Interviewer: The target is the extracellular endo-alpha-(1->5)-L-arabinanase C-terminal domain-containing protein from Thiorhodovibrio frisius: MRVRVHWPLAALLLLLTINVQAAENFSGQWNTIWGSGTAATNLTMTQDGNQVAGNYAYRGGAIVGVVSENVLRGSWSQTDGARGTLEFRLSPDGQSFQGRWRNGTSGPWAPDSWNGVRK

The starting nanobody, numbered sequentially, is: EVQLQESGGGLVQAGGSLRLSCAASGSISSSDIMGWYRQAPGKQREVVAVIFGSGSTVYVDSVKGRFTISRDNAKNTVYLQMNSLKPEDTAVYYCNVFRNSDPENREWGKGTLVTVSS

In silico complex, binder last:
């Protein structure tokens, strides 16, 4: 395939639309806070399609989830045995998220947010 | 509803290789996320590698270039090929499955011990 000259015009238009969508997701490194701003941890996430996996330093935390529209819904787990669920909503510019968490799979959400800003 | 069985751990000299396997049974889809985690003595459990339903992979930096995660969807099995092992890799290795159909729950294996001697 000799794509050096004839590929760019059509492929650039298609690639531009793909690149715009891929640039606004949960992938990356995040500074996150919870506990009414008194607790912090770094969070690294990788998004592949609608699936997300991530880790954070606090208590060996791990996150997995599924994205629908701009909301990640999933689970968190820690080496101390704590585990629960989370929902993160990505901002339109992709630079922050607002989130909530709870212990277990049901019951009340924690009163504090779990929010992040992209590094 | 999902059962996980790790195997392939053992004692190996530094520089050596091991291949871990984790067979999953029950309600598992080829689109589910699978992963390997480890917990060293006196440390917190950490992610080692994750493989997405697409086959895309991610690794913690300390194992990049040395470890390879792969899956065989026909056997519902995830593998961790560990090369150039170091004493720092000594840990109990756990496999994990995250099911898209039940996103609030994760399934863990019981672990397999890897000991790397100098």
């Amino acid at each position: 395939m000799r794509v050096r000259v004839h590929w760019p015009l059509a492929a650039l238009l298609l690639l531009l639309t793909i690149n715009v969508q891929a640039a606004e997701n949960f992938s990356g490194q995040w500074n996150t806070i919870w506990g009414s701003g008194t607790a912090a941890t770094n969070l690294t996430m990788t998004q592949d399609g609608n699936q997300v996996a991530g880790n954070y330093a606090y208590r060996g935390g791990a996150i997995v989830g599924v994205v629908s529209e701009n909301v990640l819904r999933g689970s968190w787990s820690q080496t101390d045995g704590a585990r629960g669920t989370l929902e993160f909503r990505l901002s339109p510019d992709g630079q922050s998220f607002q989130g909530r968490w709870r212990n277990g799979t049901s019951g009340p959400w924690a009163p504090d947010s779990w929010n992040g800003v992209r590094k | 509803e999902v059962q996980l069985q790790e195997s392939g751990g053992g004692l190996v000299q530094a520089g050596g290789s091991l291949r871990l396997s984790c067979a999953a049974s029950g309600s598992i889809s080829s689109s589910d996320i699978m992963g390997w985690y480890r917990q060293a003595p006196g440390k917190q459990r950490e992610v080692v590698a994750v493989i997405f339903g697409s086959g895309s992979t991610v690794y913690v930096d300390s194992v990049k270039g040395r470890f390879t995660i792969s899956r065989d969807n026909a056997k519902n099995t995830v593998y961790l090929q560990m090369n150039s092992l170091k004493p720092e890799d000594t840990a109990v290795y756990y496999c994990n499955v995250f099911r898209n159909s039940d996103p609030e729950n994760r399934e863990w294996g019981k672990g397999t011990l890897v000991t790397v001697s100098s």

Designer: All structures and mutation effects here are inferred from computer predictions, not measured.

Interviewer: Round one is F52K/E104K. The binder's F52 rests against target T46, D48, Q51, V52 and A53, while its E104 touches T85 and T105 and pairs with R102. What happens to binding?

Designer: It probably deteriorates sharply, with no reliable placement on the target. Losing a broad ring and putting a positive charge near R102 could both hurt.

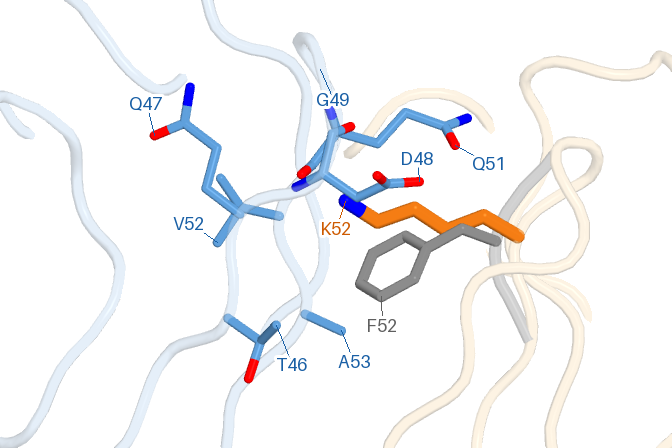
F52K laid onto the earlier pose near target T46, D48 and Q51, with the old side chain gray, the new orange and target residues blue. Only one of the repeated predictions is pictured each time, with dashes for its possible hydrogen bonds; the text counts only contacts that most of the models share.

Interviewer: S31's backbone hydrogen-bonds to target Q51, I33 lies against Q51, and S54 bonds to target D48. With S31F/I33L/S54T, would binding get stronger?

Designer: No, it is predicted to weaken greatly. No dependable pose emerges, perhaps because the reshaped side chains crowd Q51 and D48.

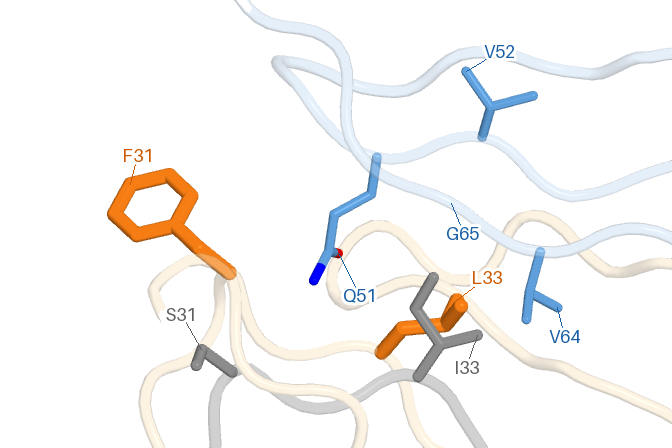
I33L and S31F near target Q51, V52 and V64.

Interviewer: V58 touches target T46, F98 covers V64, G65 and V66, and N100 bonds to Q51. Characterise the outcome of V58I/F98Y/N100I.

Designer: Impaired binding is predicted, with an uncertain pose. Isoleucine cannot make N100's side-chain hydrogen bond, which may contribute.

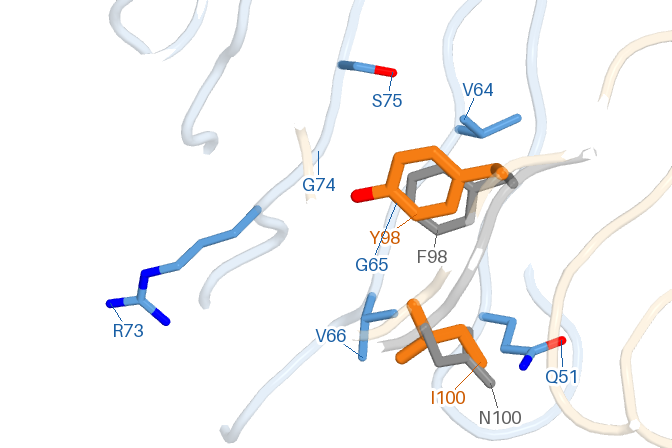
F98Y and N100I near target Q51, V64 and V66.

Interviewer: S31W/I33F changes two residues contacting target Q51. A gain or a loss?

Designer: Seemingly a large loss, with no convincing modelled pose. Two aromatic side chains may be too bulky here.

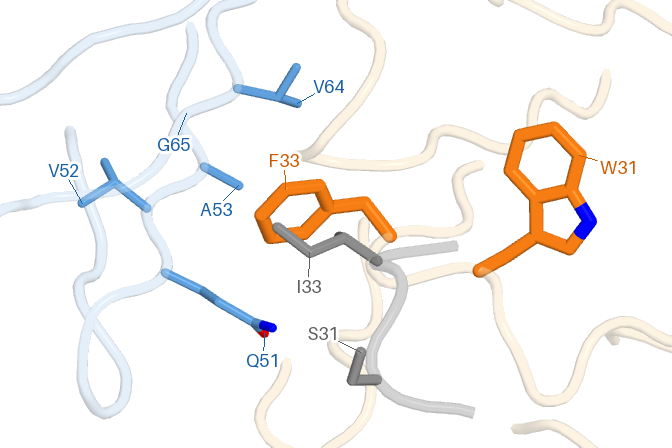
I33F and S31W near target Q51, A53 and V64.

Interviewer: Would S31A/S54G, at the residues bonding to target Q51 and D48, tighten or loosen the grip?

Designer: Loosen it greatly, in the prediction, leaving the placement unresolved. Glycine has no hydroxyl to offer D48 and may make the loop floppier.

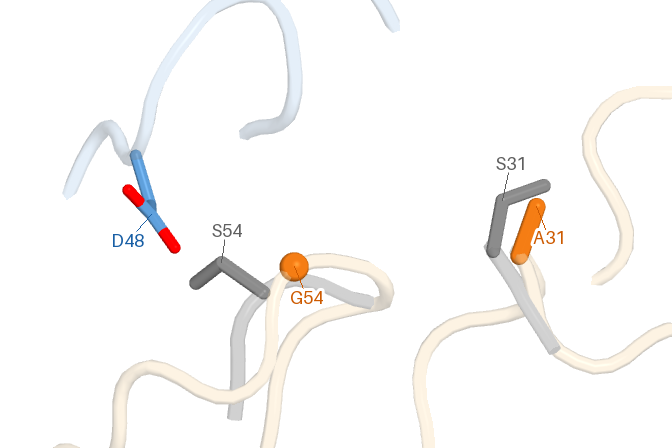
S31A and S54G, with target D48.

Interviewer: S31 bonds to target Q51, S54 bonds to D48, and S56 grazes D48. Does S31T/S54K/S56N weaken or strengthen the grip?

Designer: It is expected to weaken it severely. Lysine could in principle pair with D48, but without a trustworthy pose the cause is unclear.

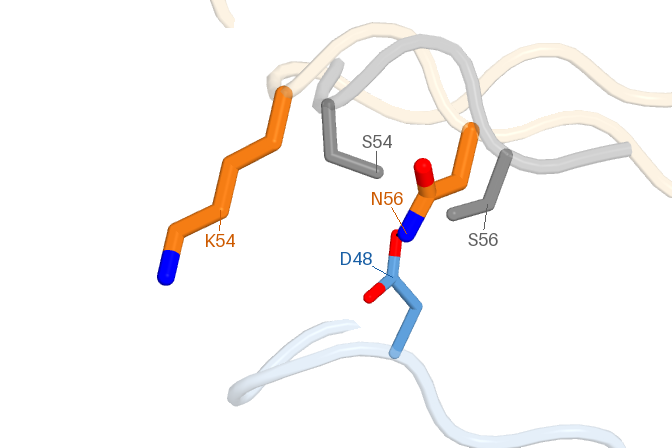
S54K and S56N near target D48.

Interviewer: D32 grazes target Q51, S54 bonds to D48, and P103 skims R73, G74 and S75. What happens with D32Y/S54R/P103L?

Designer: Binding probably stays level. R54 forms a salt bridge with D48, Y32 has no lasting contact, and L103 still only skims. The pose shifts, adding binder N100's contact with target V66 but losing framework packing on R59, G60 and A62, so the changes may cancel. The starting design remains the current lead.

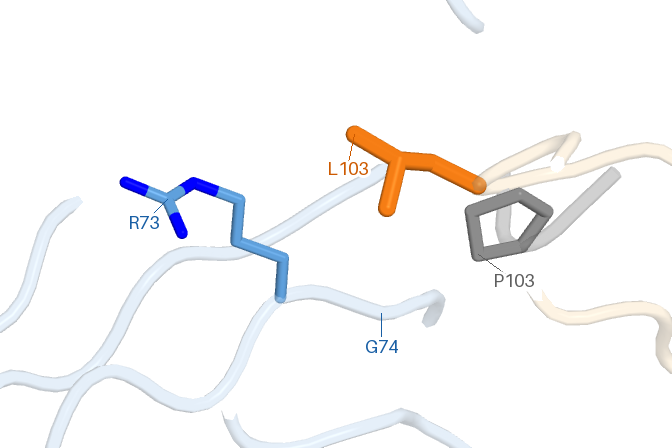
P103L near target R73 and G74.

Interviewer: F52 covers the target patch around Q51, while R106 touches V64 and bonds to S77. Would F52Y/R106K bind more strongly?

Designer: No, far more weakly, by prediction, and with no settled pose. Both swaps are conservative, so exact shape may matter at one site or both.

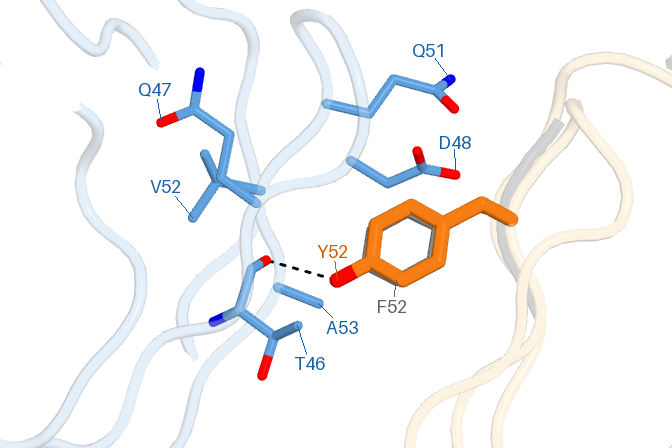
F52Y near target T46, D48 and Q51.

Interviewer: G53's backbone bonds to target Q51, N105 grazes T105, and R106 contacts V64 and S77. Characterise G53L/N105A/R106D.

Designer: Essentially unchanged predicted binding, so the current lead stays. L53 keeps the backbone bond, A105 has no stable contact, and D106 bonds to target S75 and, through its backbone, R83. Losses elsewhere, including binder N100's bond to Q51, may offset that.

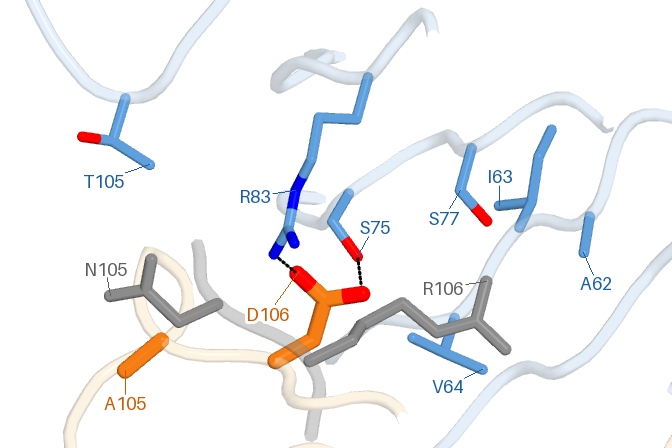
R106D and N105A near target S75, R83 and T105.

Interviewer: S31 bonds to target Q51, S101 has no regular partner, and R106 contacts V64 and S77. Is S31T/S101A/R106Q a gain or a loss?

Designer: Seemingly a large predicted gain, and it becomes the current lead. T31 keeps its backbone bond and A101 stays clear. Q106 retains V64 and hydrogen-bonds to target A62's backbone, S75 and, through its own backbone, R83. Binder R45 gains bonds to the backbones of target G60 and S77. Glutamine's neutral amide both donates and accepts hydrogen bonds, which may suit this spot, though its effect isn't isolated.

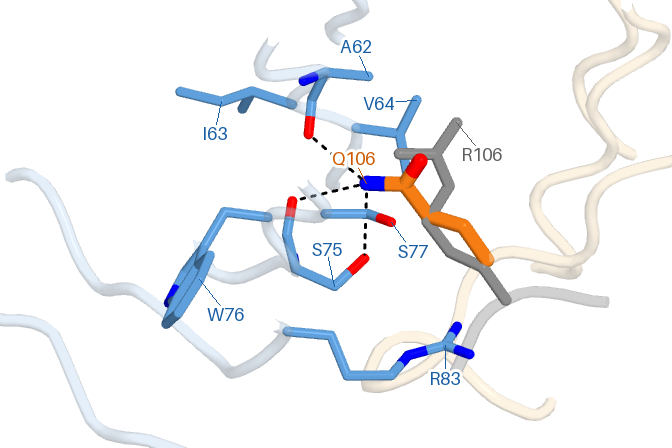
R106Q near target A62, V64, S75 and R83.

Interviewer: In that lead, F52 covers the target's Q51 patch, F98 touches V64 and G65, and E104 touches T85 and T105. Would F52K/F98V/E104T tighten or loosen the grip?

Designer: Loosen it considerably, as modelled. The binder sits differently, with K52 packing only on Q51, V98 disengaged and T104 against target G104. Removing both rings probably costs too much contact surface.

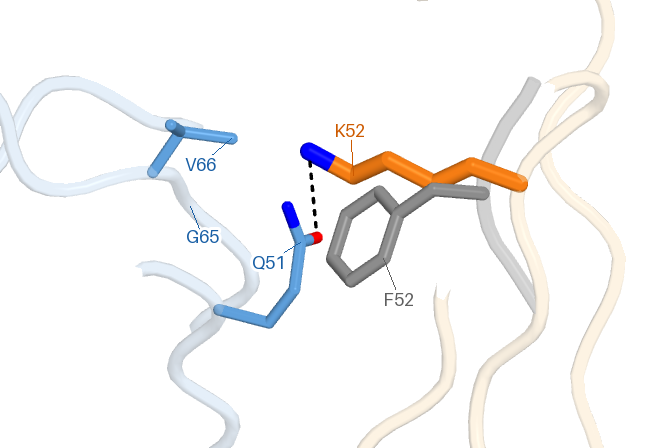
F52K near target Q51, G65 and V66, with the old binder laid onto the new pose.

Interviewer: I33 and F52 both meet target Q51, and Q106 bonds to A62, S75 and R83. Does I33M/F52M/Q106E weaken or strengthen the grip?

Designer: It weakens the predicted grip greatly. The pose shifts, and although M33 adds target V64, M52 loses D48 and A53, E106 disengages, and binder R45's new bonds vanish. Unlike glutamine, glutamate's side chain cannot donate a hydrogen bond, which may matter.

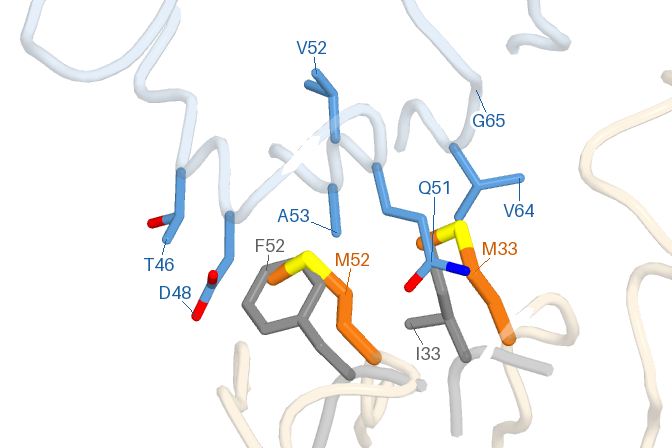
F52M and I33M near target Q51, V52 and V64.

Interviewer: F52 spans the target from T46 to A53, and Q106 bonds around S75. What happens with F52L/Q106R?

Designer: Binding probably deteriorates steeply. In a shifted pose, L52 packs only on Q51 and the restored arginine just brushes V64. Leucine seems a poor substitute for the flat ring, but the reversal of round ten's mutation could also be responsible.

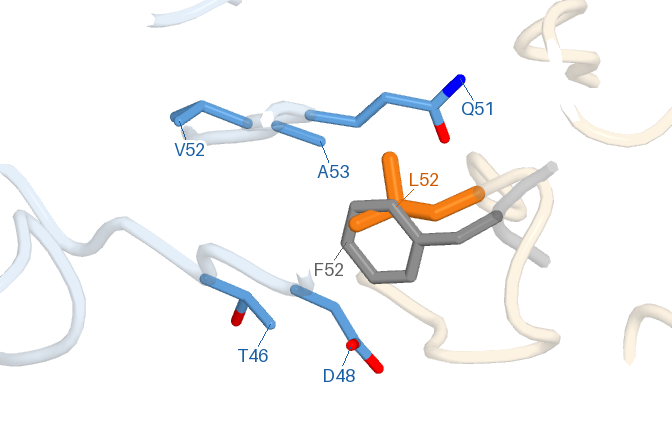
F52L near target T46, Q51 and A53.

Interviewer: F52L/V58A/Q106D changes the same two sites plus V58, which touches target T46. Would binding get stronger?

Designer: No, it is predicted to get much weaker. The pose moves, L52 keeps only Q51, A58 grazes A53, and D106 grazes R83. The shorter side chains may leave gaps.

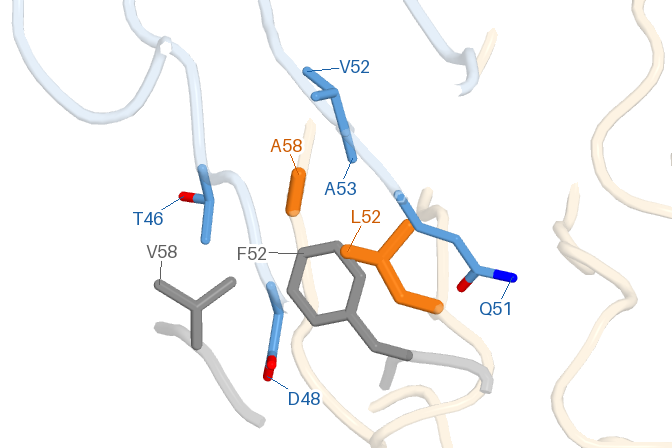
F52L and V58A near target T46, Q51 and A53.

Interviewer: Characterise I33S/F52L, where both original residues lean on target Q51.

Designer: Severely impaired predicted binding. Both replacements make only glancing contact, the pose shifts, and binder T31 loses its bond to Q51. Q106 is unchanged here, so hydrophobic packing around Q51 appears important in itself.

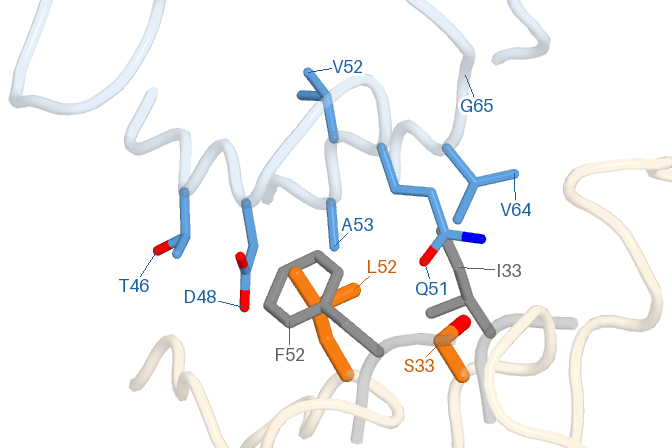
F52L and I33S near target Q51, A53 and V64.

Interviewer: I28 has no consistent contact, and V58 touches target T46. Is I28V/V58Y a gain or a loss?

Designer: Seemingly a gain in predicted binding, so both mutations join the current lead. V28 stays clear, Y58 lies against T46, and binder Q106 adds packing on target S77. The ring may cover T46 better, but the contacts don't settle which mutation helps.

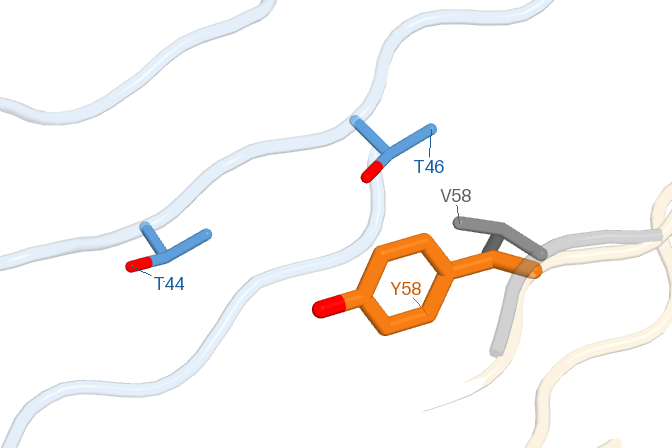
V58Y near target T44 and T46.

Interviewer: F52 covers the target's Q51 patch, G53's backbone bonds to Q51, and P103 skims R73 to S75. Would F52Y/G53R/P103A tighten or loosen the grip?

Designer: Loosen it, the prediction says. Y52 bonds to target T46's backbone and R53 adds a bond to N50, but Y52 loses V52, A103 disengages, and binder N100 loses its bond to Q51. The new bonds may not repay the disturbance around Q51.

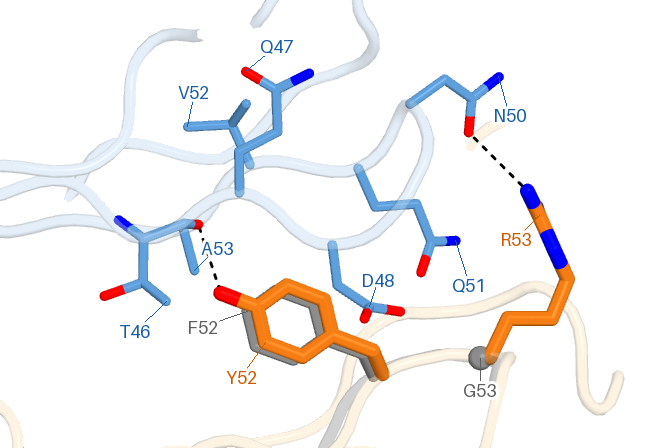
F52Y and G53R near target T46, N50 and Q51.

Interviewer: S54 bonds to target D48, and N96 grazes V64. Does S54A/N96Y weaken or strengthen the grip?

Designer: It is predicted to weaken it greatly. Y96 packs against V64, but A54 cannot bond to D48. Binder F98 also loses target V66, and E104 loses T85 and its salt bridge with R102, suggesting that the tyrosine displaces the CDR3 loop.

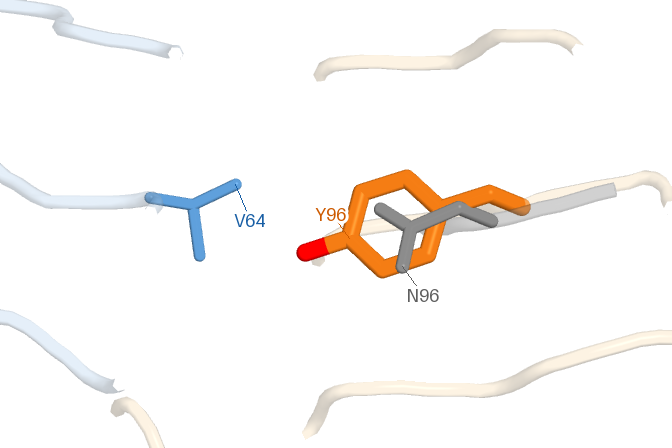
N96Y near target V64.

Interviewer: T31 and G53 both bond to target Q51 through their backbones. What happens with T31N/G53D?

Designer: Binding probably deteriorates badly, and no credible pose remains. Leucine at 53 appeared in a level round, so bulk alone seems an unlikely cause; aspartate may be repelled by target D48.

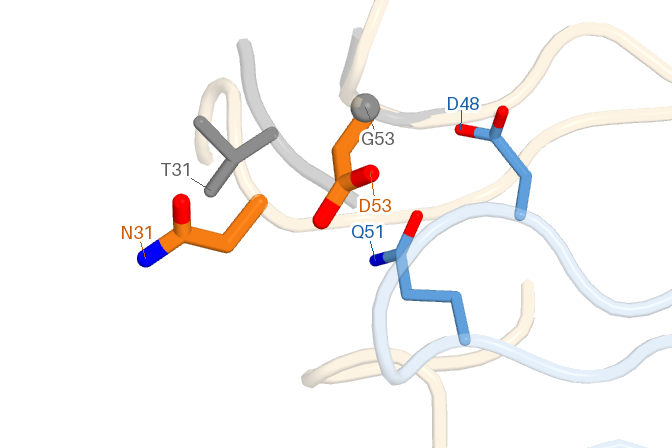
G53D and T31N laid onto the earlier pose near target D48 and Q51.

Interviewer: Which design comes out best overall?

Designer: Round sixteen's, carrying I28V/S31T/V58Y/S101A/R106Q. It is predicted to bind far better than the start, with a confidently modelled interface: EVQLQESGGGLVQAGGSLRLSCAASGSVSSTDIMGWYRQAPGKQREVVAVIFGSGSTYYVDSVKGRFTISRDNAKNTVYLQMNSLKPEDTAVYYCNVFRNADPENQEWGKGTLVTVSS

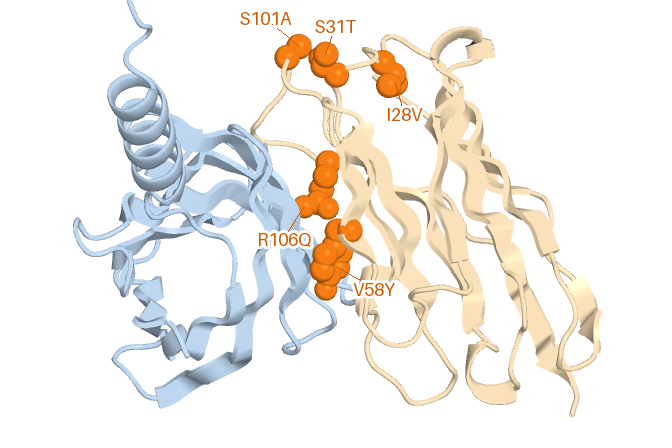
The final complex, with the target pale blue, the binder pale orange and side chains differing from the start as orange spheres.

Interviewer: What does this target want from a binder?

Designer: The predictions favor hydrophobic cover around target Q51 from binder F52 and I33, with hydrogen bonds from N100 and the backbones at 31 and 53. Small hydroxyl side chains at binder 54 and 56 meet target D48, and tyrosine at 58 lies on T46. In CDR3, they favor F98 over target V64 to V66, acidic E104 facing R102, and neutral glutamine at 106 bonding around S75. Framework Y37, Q44, R45 and W108 support the interface near target G60, A62 and S77.

They disfavor replacing F52, since every variant doing so falls back, and caution against aromatic bulk at binder 31, 33 or 96, acid at 53, and leaving target D48 without a polar partner. Every round combines mutations, so each single-position preference remains an inference.